# Reading substitutions in a minibinder for a JmjC domain-containing protein

The target is a eukaryotic JmjC domain-containing protein, possibly a single domain of it.

Target sequence: MKLLTLEQFIEKHILSSNDTVGYLAQHQLFDQIPELKKDICIPEYCCLSKNDETFSEPDINAWFGPRGTITPLHYDPKHNLLSQVVGRKKILLYSPEDSLNLYPHDSKMLHNTARVDPQAPNFQNFPRYKLAKCYQCILYPGEMLYIPPKWWHYVKSMDISFSVSFWWE

Starting binder sequence: SLEGMTAKERVEALRKMMEETGEEVQLKLSFEELIEFVEVLAERNPGNPGFARYLEKLKAIAQ

Folding the sequences together gives this model.
């Protein structure tokens, strides 16, 4: 496994259109990161879907918010690298294999959003949620989390937080 | 729209939006705009070394 700094990852995989983008196995990320000098160990083989005809430059978004803000449980069709700069974020992740256990909204406009609230699950209305495998971590300043396409995530800011996300197809 | 705003104006706008809504605010940036934005944040938040450390990493990548 190859260790990368944030600078090396951004240069190699975010700022270059001809490089392989790193991929992290989601459920093993925080148990397997060798913390010698770096926050995240990222495999060299990043998922740009071979069904994509061109490599796109990433969309960059800064996220700034107070303690206690919540991004409700949802998934995105893009690769997402979430870099934490200030504060802590608690992140819950679920495999796409658990989608039915998260009770996506029925509408086409909201099918990527879960009806389940992980902080206050209603097991009477959503009994299959007990079957869903939740992977959780706290993302600290200087750390990065790769969220693959279609993985469900729920994010809570534990502190005033500044984060940067890099999104690509 | 963020077009035409300086980095200082964007930081202030983001701060006001966060204070008024109590919610996380999102800002889309180019890489150069990200550097400028983090520069302002580091300058205005000297007690938080995370911004300055991140700025150093971004500048190293830009070289």
């Amino acid at each position: 496994m190859k260790l990368l700094t944030l600078e090396q990852f951004i240069e190699k995989h975010i700022l270059s259109s001809n490089d392989t983008v790193g991929y992290l196995a989601q459920h093993q990320l925080f148990d397997q990161i060798p913390e010698l000098k770096k926050d995240i160990c990222i495999p060299e083989y990043c998922c740009l879907s071979k069904n994509d005809e061109t490599f796109s430059e990433p969309d960059i978004n800064a996220w700034f918010g107070p303690r206690g803000t919540i991004t409700p449980l949802h998934y995105d069709p893009k690769h997402n690298l979430l870099s934490q700069v200030v504060g802590r974020k608690k992140i819950l992740l679920y495999s796409p294999e658990d989608s039915l256990n998260l009770y996506p909204h029925d509408s086409k406009m909201l099918h990527n959003t879960a009806r389940v609230d992980p902080q206050a699950p209603n097991f009477q209305n959503f009994p299959r949620y007990k079957l869903a495998k939740c992977y959780q971590c706290i993302l600290y300043p200087g750390e990065m989390l790769y969220i693959p396409p279609k993985w469900w995530h729920y994010v809570k800011s534990m502190d005033i937080s500044f984060s940067v996300s890099f999104w690509w197809e | 729209s963020l077009e035409g705003m300086t980095a200082k104006e964007r930081v202030e706008a983001l701060r006001k939006m966060m204070e008024e809504t109590g919610e996380e605010v999102q800002l889309k940036l180019s890489f150069e705009e990200l550097i400028e934005f983090v520069e302002v944040l580091a300058e205005r938040n000297p007690g938080n070394p995370g911004f300055a450390r991140y700025l150093e990493k971004l500048k190293a990548i830009a070289q």

Every structure and binding verdict here comes from a prediction, not a measurement.

## Mutant 1

Q: With the starting binder as the template, is p.Lys28Leu+p.Leu29Ser predicted to make binding tighter, looser or the same?

A: Far looser. In the template, binder Lys28 forms a salt bridge with target Asp59, and binder Leu29 shares a backbone hydrogen bond with target Ile60. The mutant cannot be placed reliably on the target, so the cause remains open.

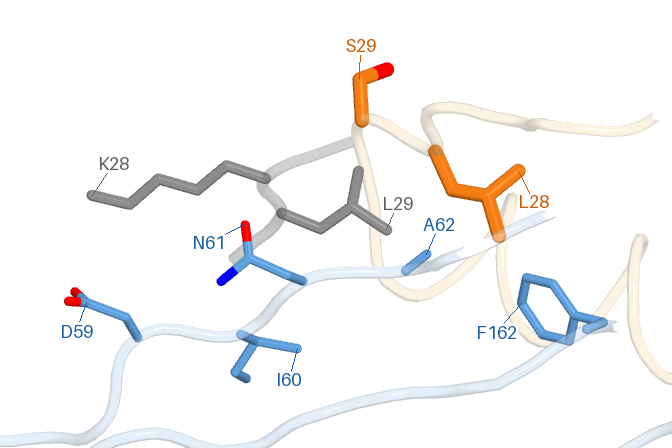
Substitutions p.Lys28Leu+p.Leu29Ser are overlaid on the template's pose near target Asp59 and Ile60, with old side chains gray, new ones orange and target residues blue. In every panel, a dashed line is a polar contact in that particular model; a bond that most other predictions lack is treated as absent in the text.

## Mutant 2

Q: Does the p.Glu24Ala+p.Lys28Gly mutant hold the target more tightly?

A: Seemingly not; its predicted grip loosens. Binder Glu24 normally rests against target Trp63, Gly65 and Thr69 and pairs with the charge of target Lys89. Alanine lacks that reach and charge, while glycine may make the binder's strand too flexible. With no dependable pose, both explanations are inferences.

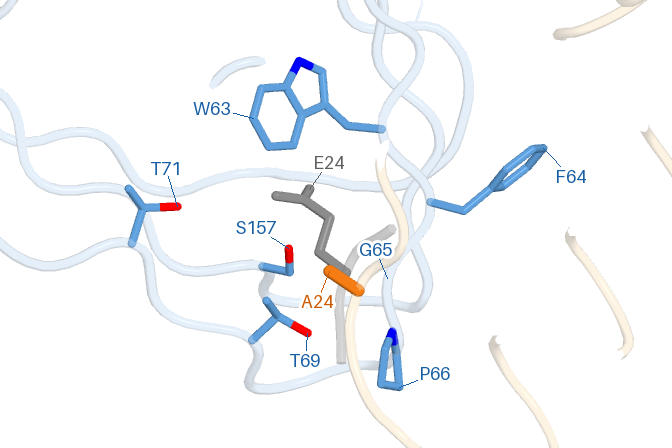
Substitution p.Glu24Ala is shown with target Trp63, Gly65 and Thr69.

## Mutant 3

Q: Would p.Glu24Leu+p.Leu29Val hurt how the binder sticks?

A: Yes, it is predicted to hurt badly. Leucine keeps bulk at binder loop position 24 but cannot form the salt bridge to target Lys89. Valine generally suits strands, though it shortens the side chain at binder position 29. The mutant's placement is uncertain, and either change could be responsible.

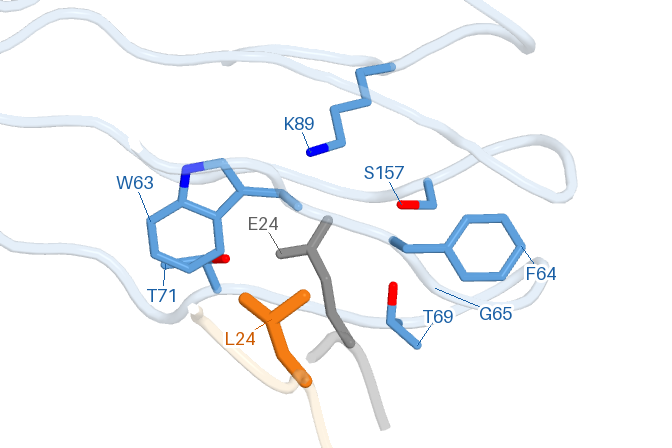
Substitution p.Glu24Leu is overlaid on the template's pose near target Trp63 and Lys89.

## Mutant 4

Q: Is p.Met18Pro+p.Glu24Ala expected to bind less or more avidly than the template?

A: Much less avidly. Met18, in the binder's first helix, lies against target Phe64, Gly65 and Pro66. Proline cannot donate a backbone hydrogen bond and may distort that helix, while alanine again removes the loop charge that pairs with target Lys89. No trustworthy pose emerges to check this.

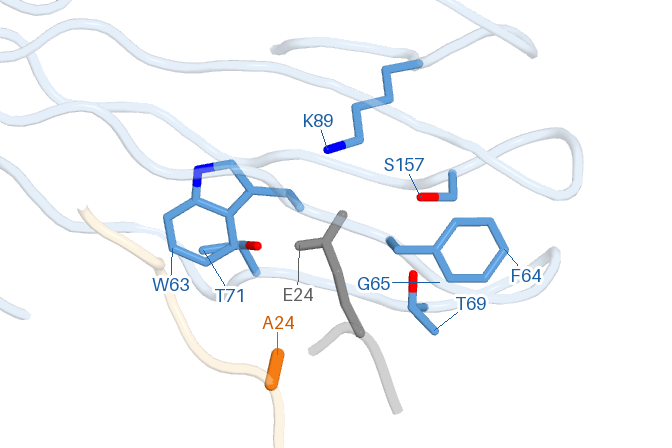
Substitution p.Glu24Ala is overlaid on the template's pose beside target Trp63, Thr69 and Lys89.

## Mutant 5

Q: What is the computed verdict on p.Met18Pro+p.Lys28Gly: tighter, looser or unchanged?

A: Looser. Proline in a helix and glycine in a strand could each unsettle the binder, here where it meets target Phe64 and Asp59, respectively. The new contacts are too uncertain to interpret.

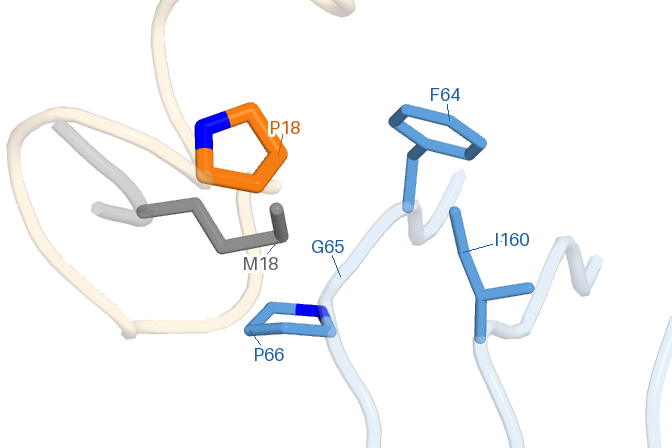
Substitution p.Met18Pro appears with target Phe64, Gly65, Pro66 and Ile160.

## Mutant 6

Q: Does p.Leu14Val+p.Lys28Ser give the binder a firmer hold?

A: Seemingly yes; the predicted hold is far firmer, and this mutant becomes the template. In the binder's first helix, Val14 keeps the hydrophobic contact that leucine makes with target Phe64. Binder Ser28 gives up the salt bridge to target Asp59 and only grazes target Ile60 and Asn61. That bridge therefore appears dispensable, but the contacts do not explain the gain, and neither substitution can take sole credit.

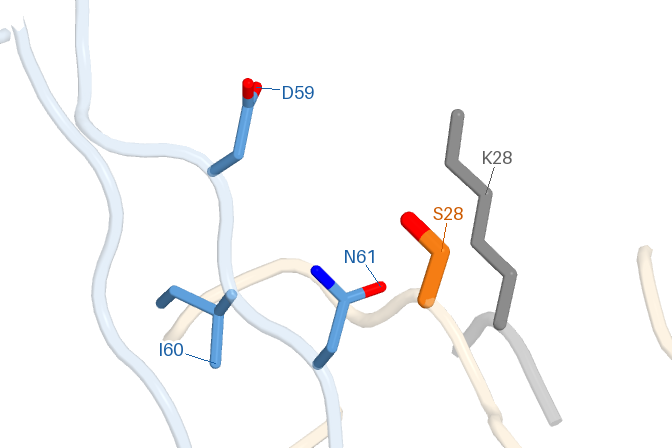
Substitution p.Lys28Ser is shown with target Asp59, Ile60 and Asn61.

## Mutant 7

Q: Would p.Phe31Val+p.Phe37Trp weaken the new template's attachment?

A: Yes, severely, according to the prediction. Both sites lie in the binder's second helix, where Phe31 meets target Ile60 and Phe166, and Phe37 meets target Phe162. Valine may leave a gap on this hydrophobic surface and tryptophan may crowd it, although the mutant has no reliable pose to show either.

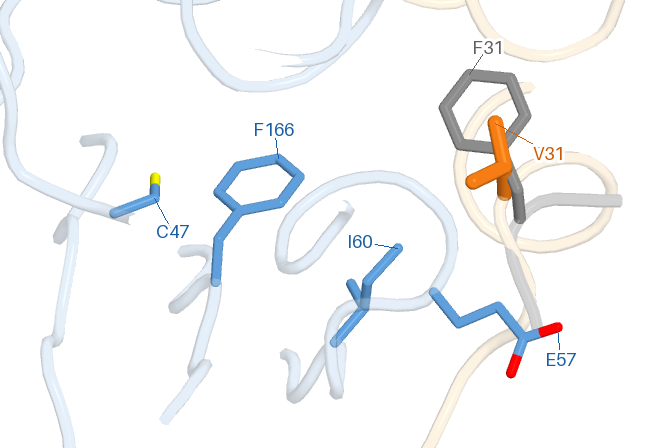
Substitution p.Phe31Val appears with target Ile60 and Phe166.

## Mutant 8

Q: Should we expect p.Leu27Asp+p.Leu29Ile to bind less or more avidly?

A: Far less avidly, as modelled. Binder Leu27 and Leu29 form backbone hydrogen bonds with target Ala62 and Ile60, respectively, joining strand to strand. Aspartate is a poor strand former and brings charge toward a hydrophobic surface. It is a plausible culprit, but the pose is unresolved and isoleucine may contribute.

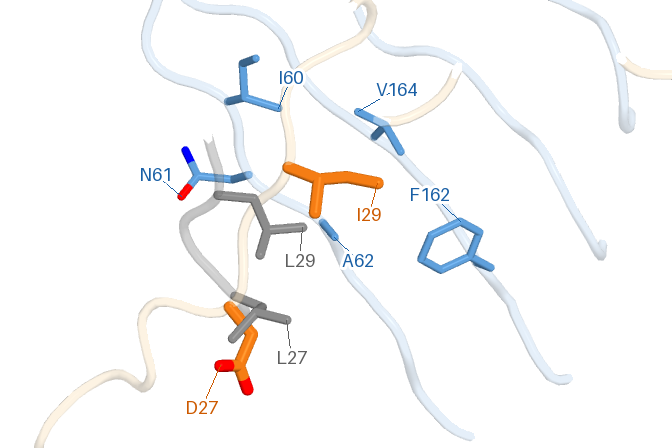
Substitutions p.Leu27Asp+p.Leu29Ile are overlaid on the template's pose near target Ile60, Ala62 and Phe162.

## Mutant 9

Q: Is modelled binding tighter, looser or the same with p.Glu23Leu+p.Ser30Phe?

A: Much looser. Both binder loop residues are peripheral: Glu23 skims target Phe64, Gly65, Pro66 and Thr69, and Ser30 skims target Ile60. Such light contacts do not explain why the hydrophobic replacements leave no convincing bound arrangement.

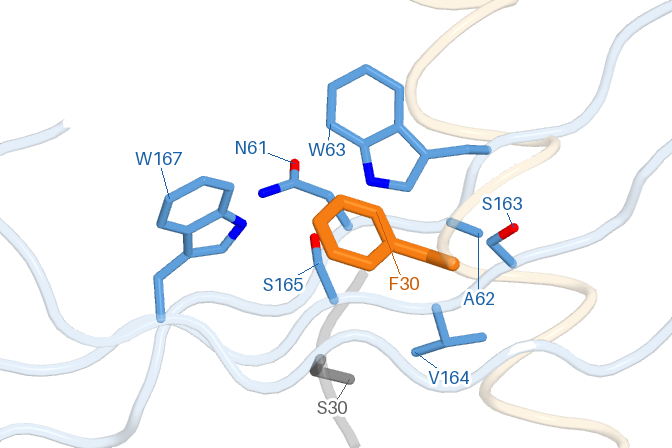
Substitution p.Ser30Phe is overlaid on the template's pose, with target Asn61, Trp63 and Trp167 drawn.

## Mutant 10

Q: Does the p.Glu24Leu+p.Phe51Gly mutant grip more tightly?

A: Seemingly not; its computed grip loosens sharply. Phe51, in the binder's third helix, covers target Val86 and Phe162. Glycine removes that ring and may destabilize the helix, while leucine at binder position 24 forfeits the charge pairing with target Lys89. Both could matter, but the mutant's placement is unclear.

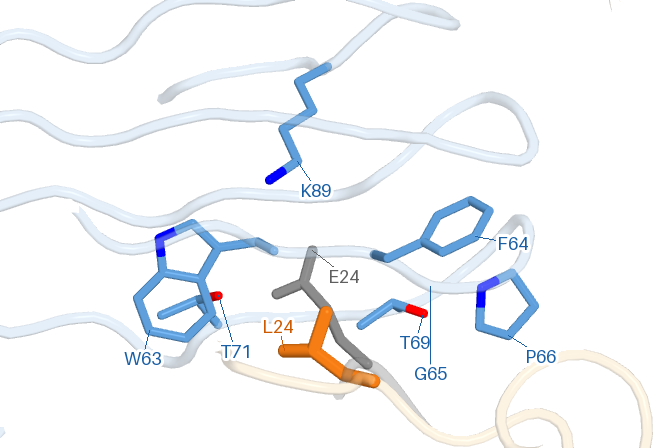
Substitution p.Glu24Leu is shown with target Trp63, Thr69 and Lys89.

## Mutant 11

Q: Would p.Arg15Glu+p.Lys57Thr hurt binding?

A: No, it is actually predicted to help, and both substitutions join the template. Position 15, in the binder's first helix, has no persistent target contact before or after. In its third helix, Lys57 hydrogen-bonds to the backbone of target Gly142, whereas Thr57 has no lasting partner. Elsewhere, binder Glu24 gains contact with target Phe64. The benefit may be indirect, perhaps through a more negative overall charge or subtly different seating.

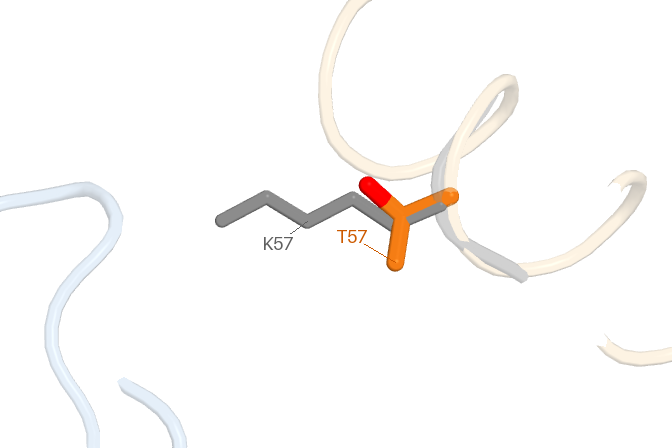
Substitution p.Lys57Thr is shown with the old binder overlaid on the new pose and no target residue near enough to draw.

## Mutant 12

Q: Against this updated template, does p.Tyr54Leu+p.Ile61Glu bind less or more avidly?

A: Far less avidly, by prediction. In the binder's third helix, Tyr54 spans target Val85 and Val164, but Leu54 reaches only Val85. Binder position 61 makes no consistent contact either way. Binder Asn48 also loses target Val86, while binder Leu34 and Phe51 gain target Phe166 and Val85, respectively. Those gains apparently cannot compensate, suggesting that the broad aromatic ring matters, though the added glutamate may also carry a cost.

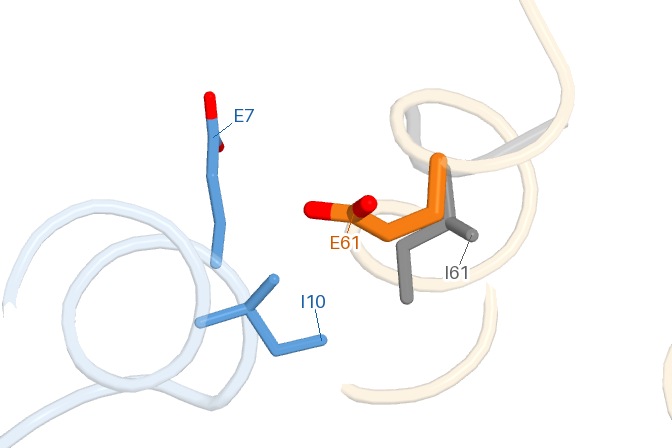
Substitution p.Ile61Glu appears near target Glu7 and Ile10, with the old binder overlaid on the new pose.

## Mutant 13

Q: What is the prediction for p.Glu23Leu+p.Ser28Tyr: tighter, looser or similar binding?

A: Looser. Binder Leu23 stays as peripheral as the glutamate it replaces. On the binder's strand, Tyr28 now leans on target Asn61, while nearby binder Gln26 loses both its hydrogen bond and its packing with that residue. The large ring may displace a better polar partner. A new contact between binder Met18 and target Ile160 does not rescue the design.

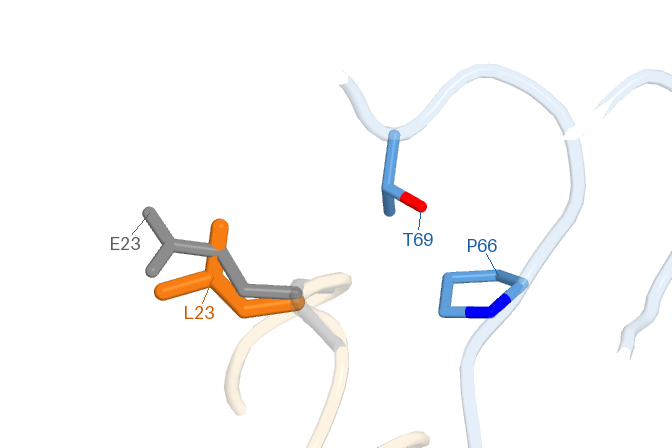
Substitution p.Glu23Leu is shown with target Pro66 and Thr69.

## Mutant 14

Q: Does p.Gln26Asn+p.Tyr54Leu tighten the binder's hold?

A: Seemingly not; the modelled hold weakens greatly. Although shorter than glutamine, binder Asn26 keeps the hydrogen bond to target Asn61 and the packing against target Asn61 and Trp63. Binder Leu54 touches target Leu6 and Val85 but misses Val164, and binder Asn48 again loses target Val86. The repeated pattern points toward the missing tyrosine, though neither mutant isolates it.

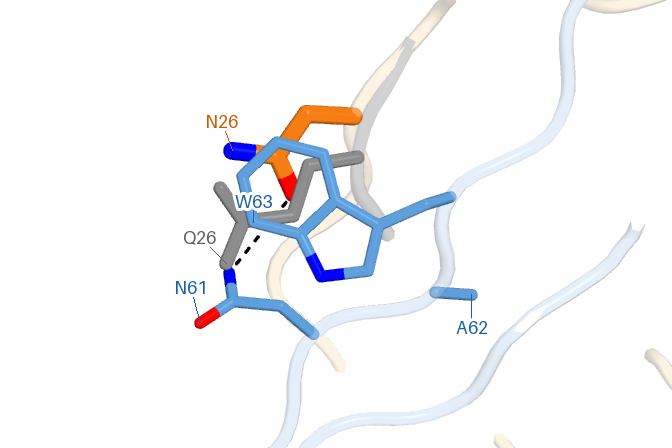
Substitution p.Gln26Asn appears with target Asn61, Ala62 and Trp63.

## Mutant 15

Q: Would p.Glu23Phe+p.Leu27Asp impair how the binder sticks?

A: Yes, a large loss is predicted. Binder Phe23 merely brushes target Pro66 and Thr69. Binder Asp27 keeps the backbone bond to target Ala62, but the pose shifts, and binder Ser28 gains a hydrogen bond to target Asn61. Both mutants carrying Asp27 fare poorly, suggesting that backbone pairing needs a suitable side chain behind it.

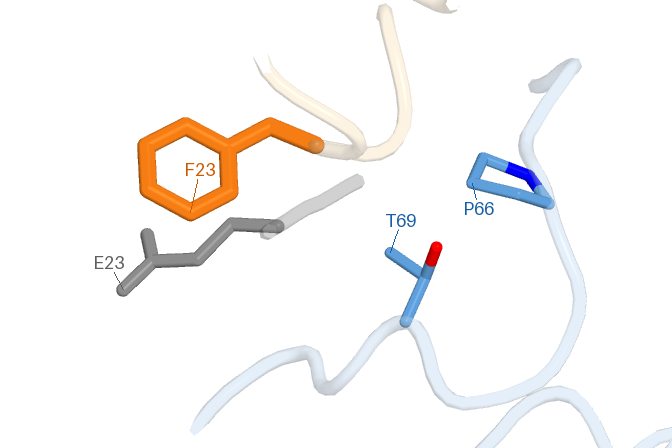
Substitution p.Glu23Phe is shown with target Pro66 and Thr69.

## Mutant 16

Q: Is p.Met18Pro+p.Val25Ala computed to bind less or more avidly than the template?

A: Much less avidly. Binder Met18 lies against target Phe64 and Gly65, whereas Pro18 scarcely reaches target Pro66. Binder Ala25 retains valine's backbone bond to target Phe64, yet the binder moves on the target. A disturbed helix would fit every Pro18 mutant, and alanine's weaker strand preference may add to the loss.

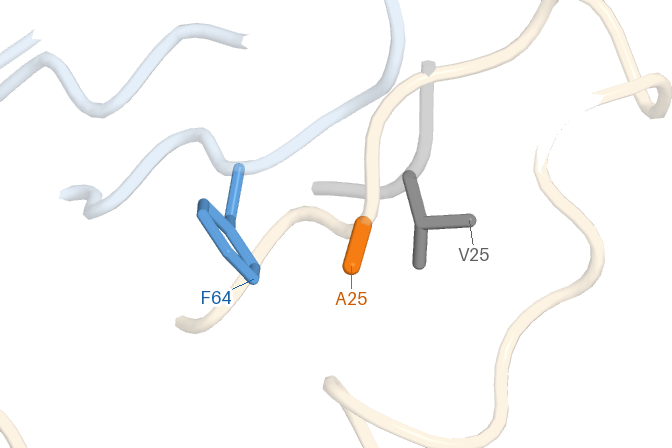
Substitution p.Val25Ala appears beside target Phe64.

## What this target wants from a binder

The best design is mutant 11, carrying p.Leu14Val+p.Arg15Glu+p.Lys28Ser+p.Lys57Thr. Its predicted binding is far better than that of the starting binder, and its interface is modelled with confidence.

Final sequence: SLEGMTAKERVEAVEKMMEETGEEVQLSLSFEELIEFVEVLAERNPGNPGFARYLETLKAIAQ

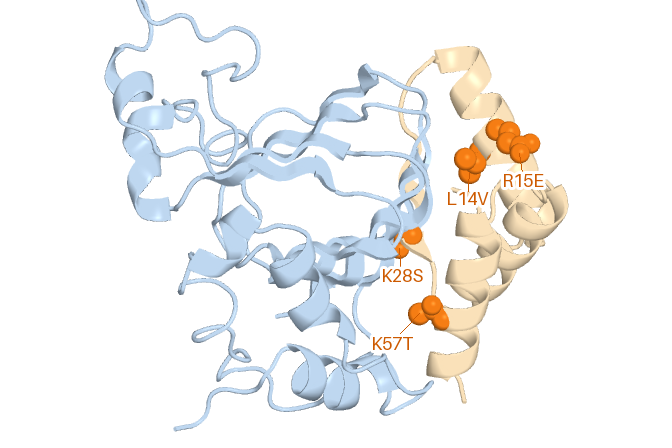
The whole final complex shows the target in pale blue, the binder in pale orange and side chains that differ from the start as orange spheres.

The predictions favor a binder strand whose Val25, Leu27 and Leu29 pair through their backbones with target Phe64, Ala62 and Ile60. Alongside, binder Glu24 supplies a negative charge for target Lys89, and binder Gln26 offers an amide to target Asn61. A small serine at binder position 28 appears to leave room for that bond.

Hydrophobic packing surrounds the strand. Binder Val14, Met18 and Leu41 meet target Phe64, while binder Phe37, Val38, Leu41 and Phe51 gather around target Phe162. Binder Phe31 covers target Ile60, binder Asn48 and Phe51 meet target Val86, and binder Leu34 meets target Val164. The aromatic binder Tyr54 bridges target Val85 and Val164.

Because the substitutions come in pairs, individual warnings remain inferences. The predictions disfavor binders with proline at 18, an uncharged residue at 24, aspartate at 27, smaller replacements for the rings at 31, 51 and 54, or hydrophobic bulk at peripheral positions 23 and 30. They favor keeping the paired strand and its hydrophobic surroundings intact, and show no need for positive charges at binder positions 15, 28 and 57.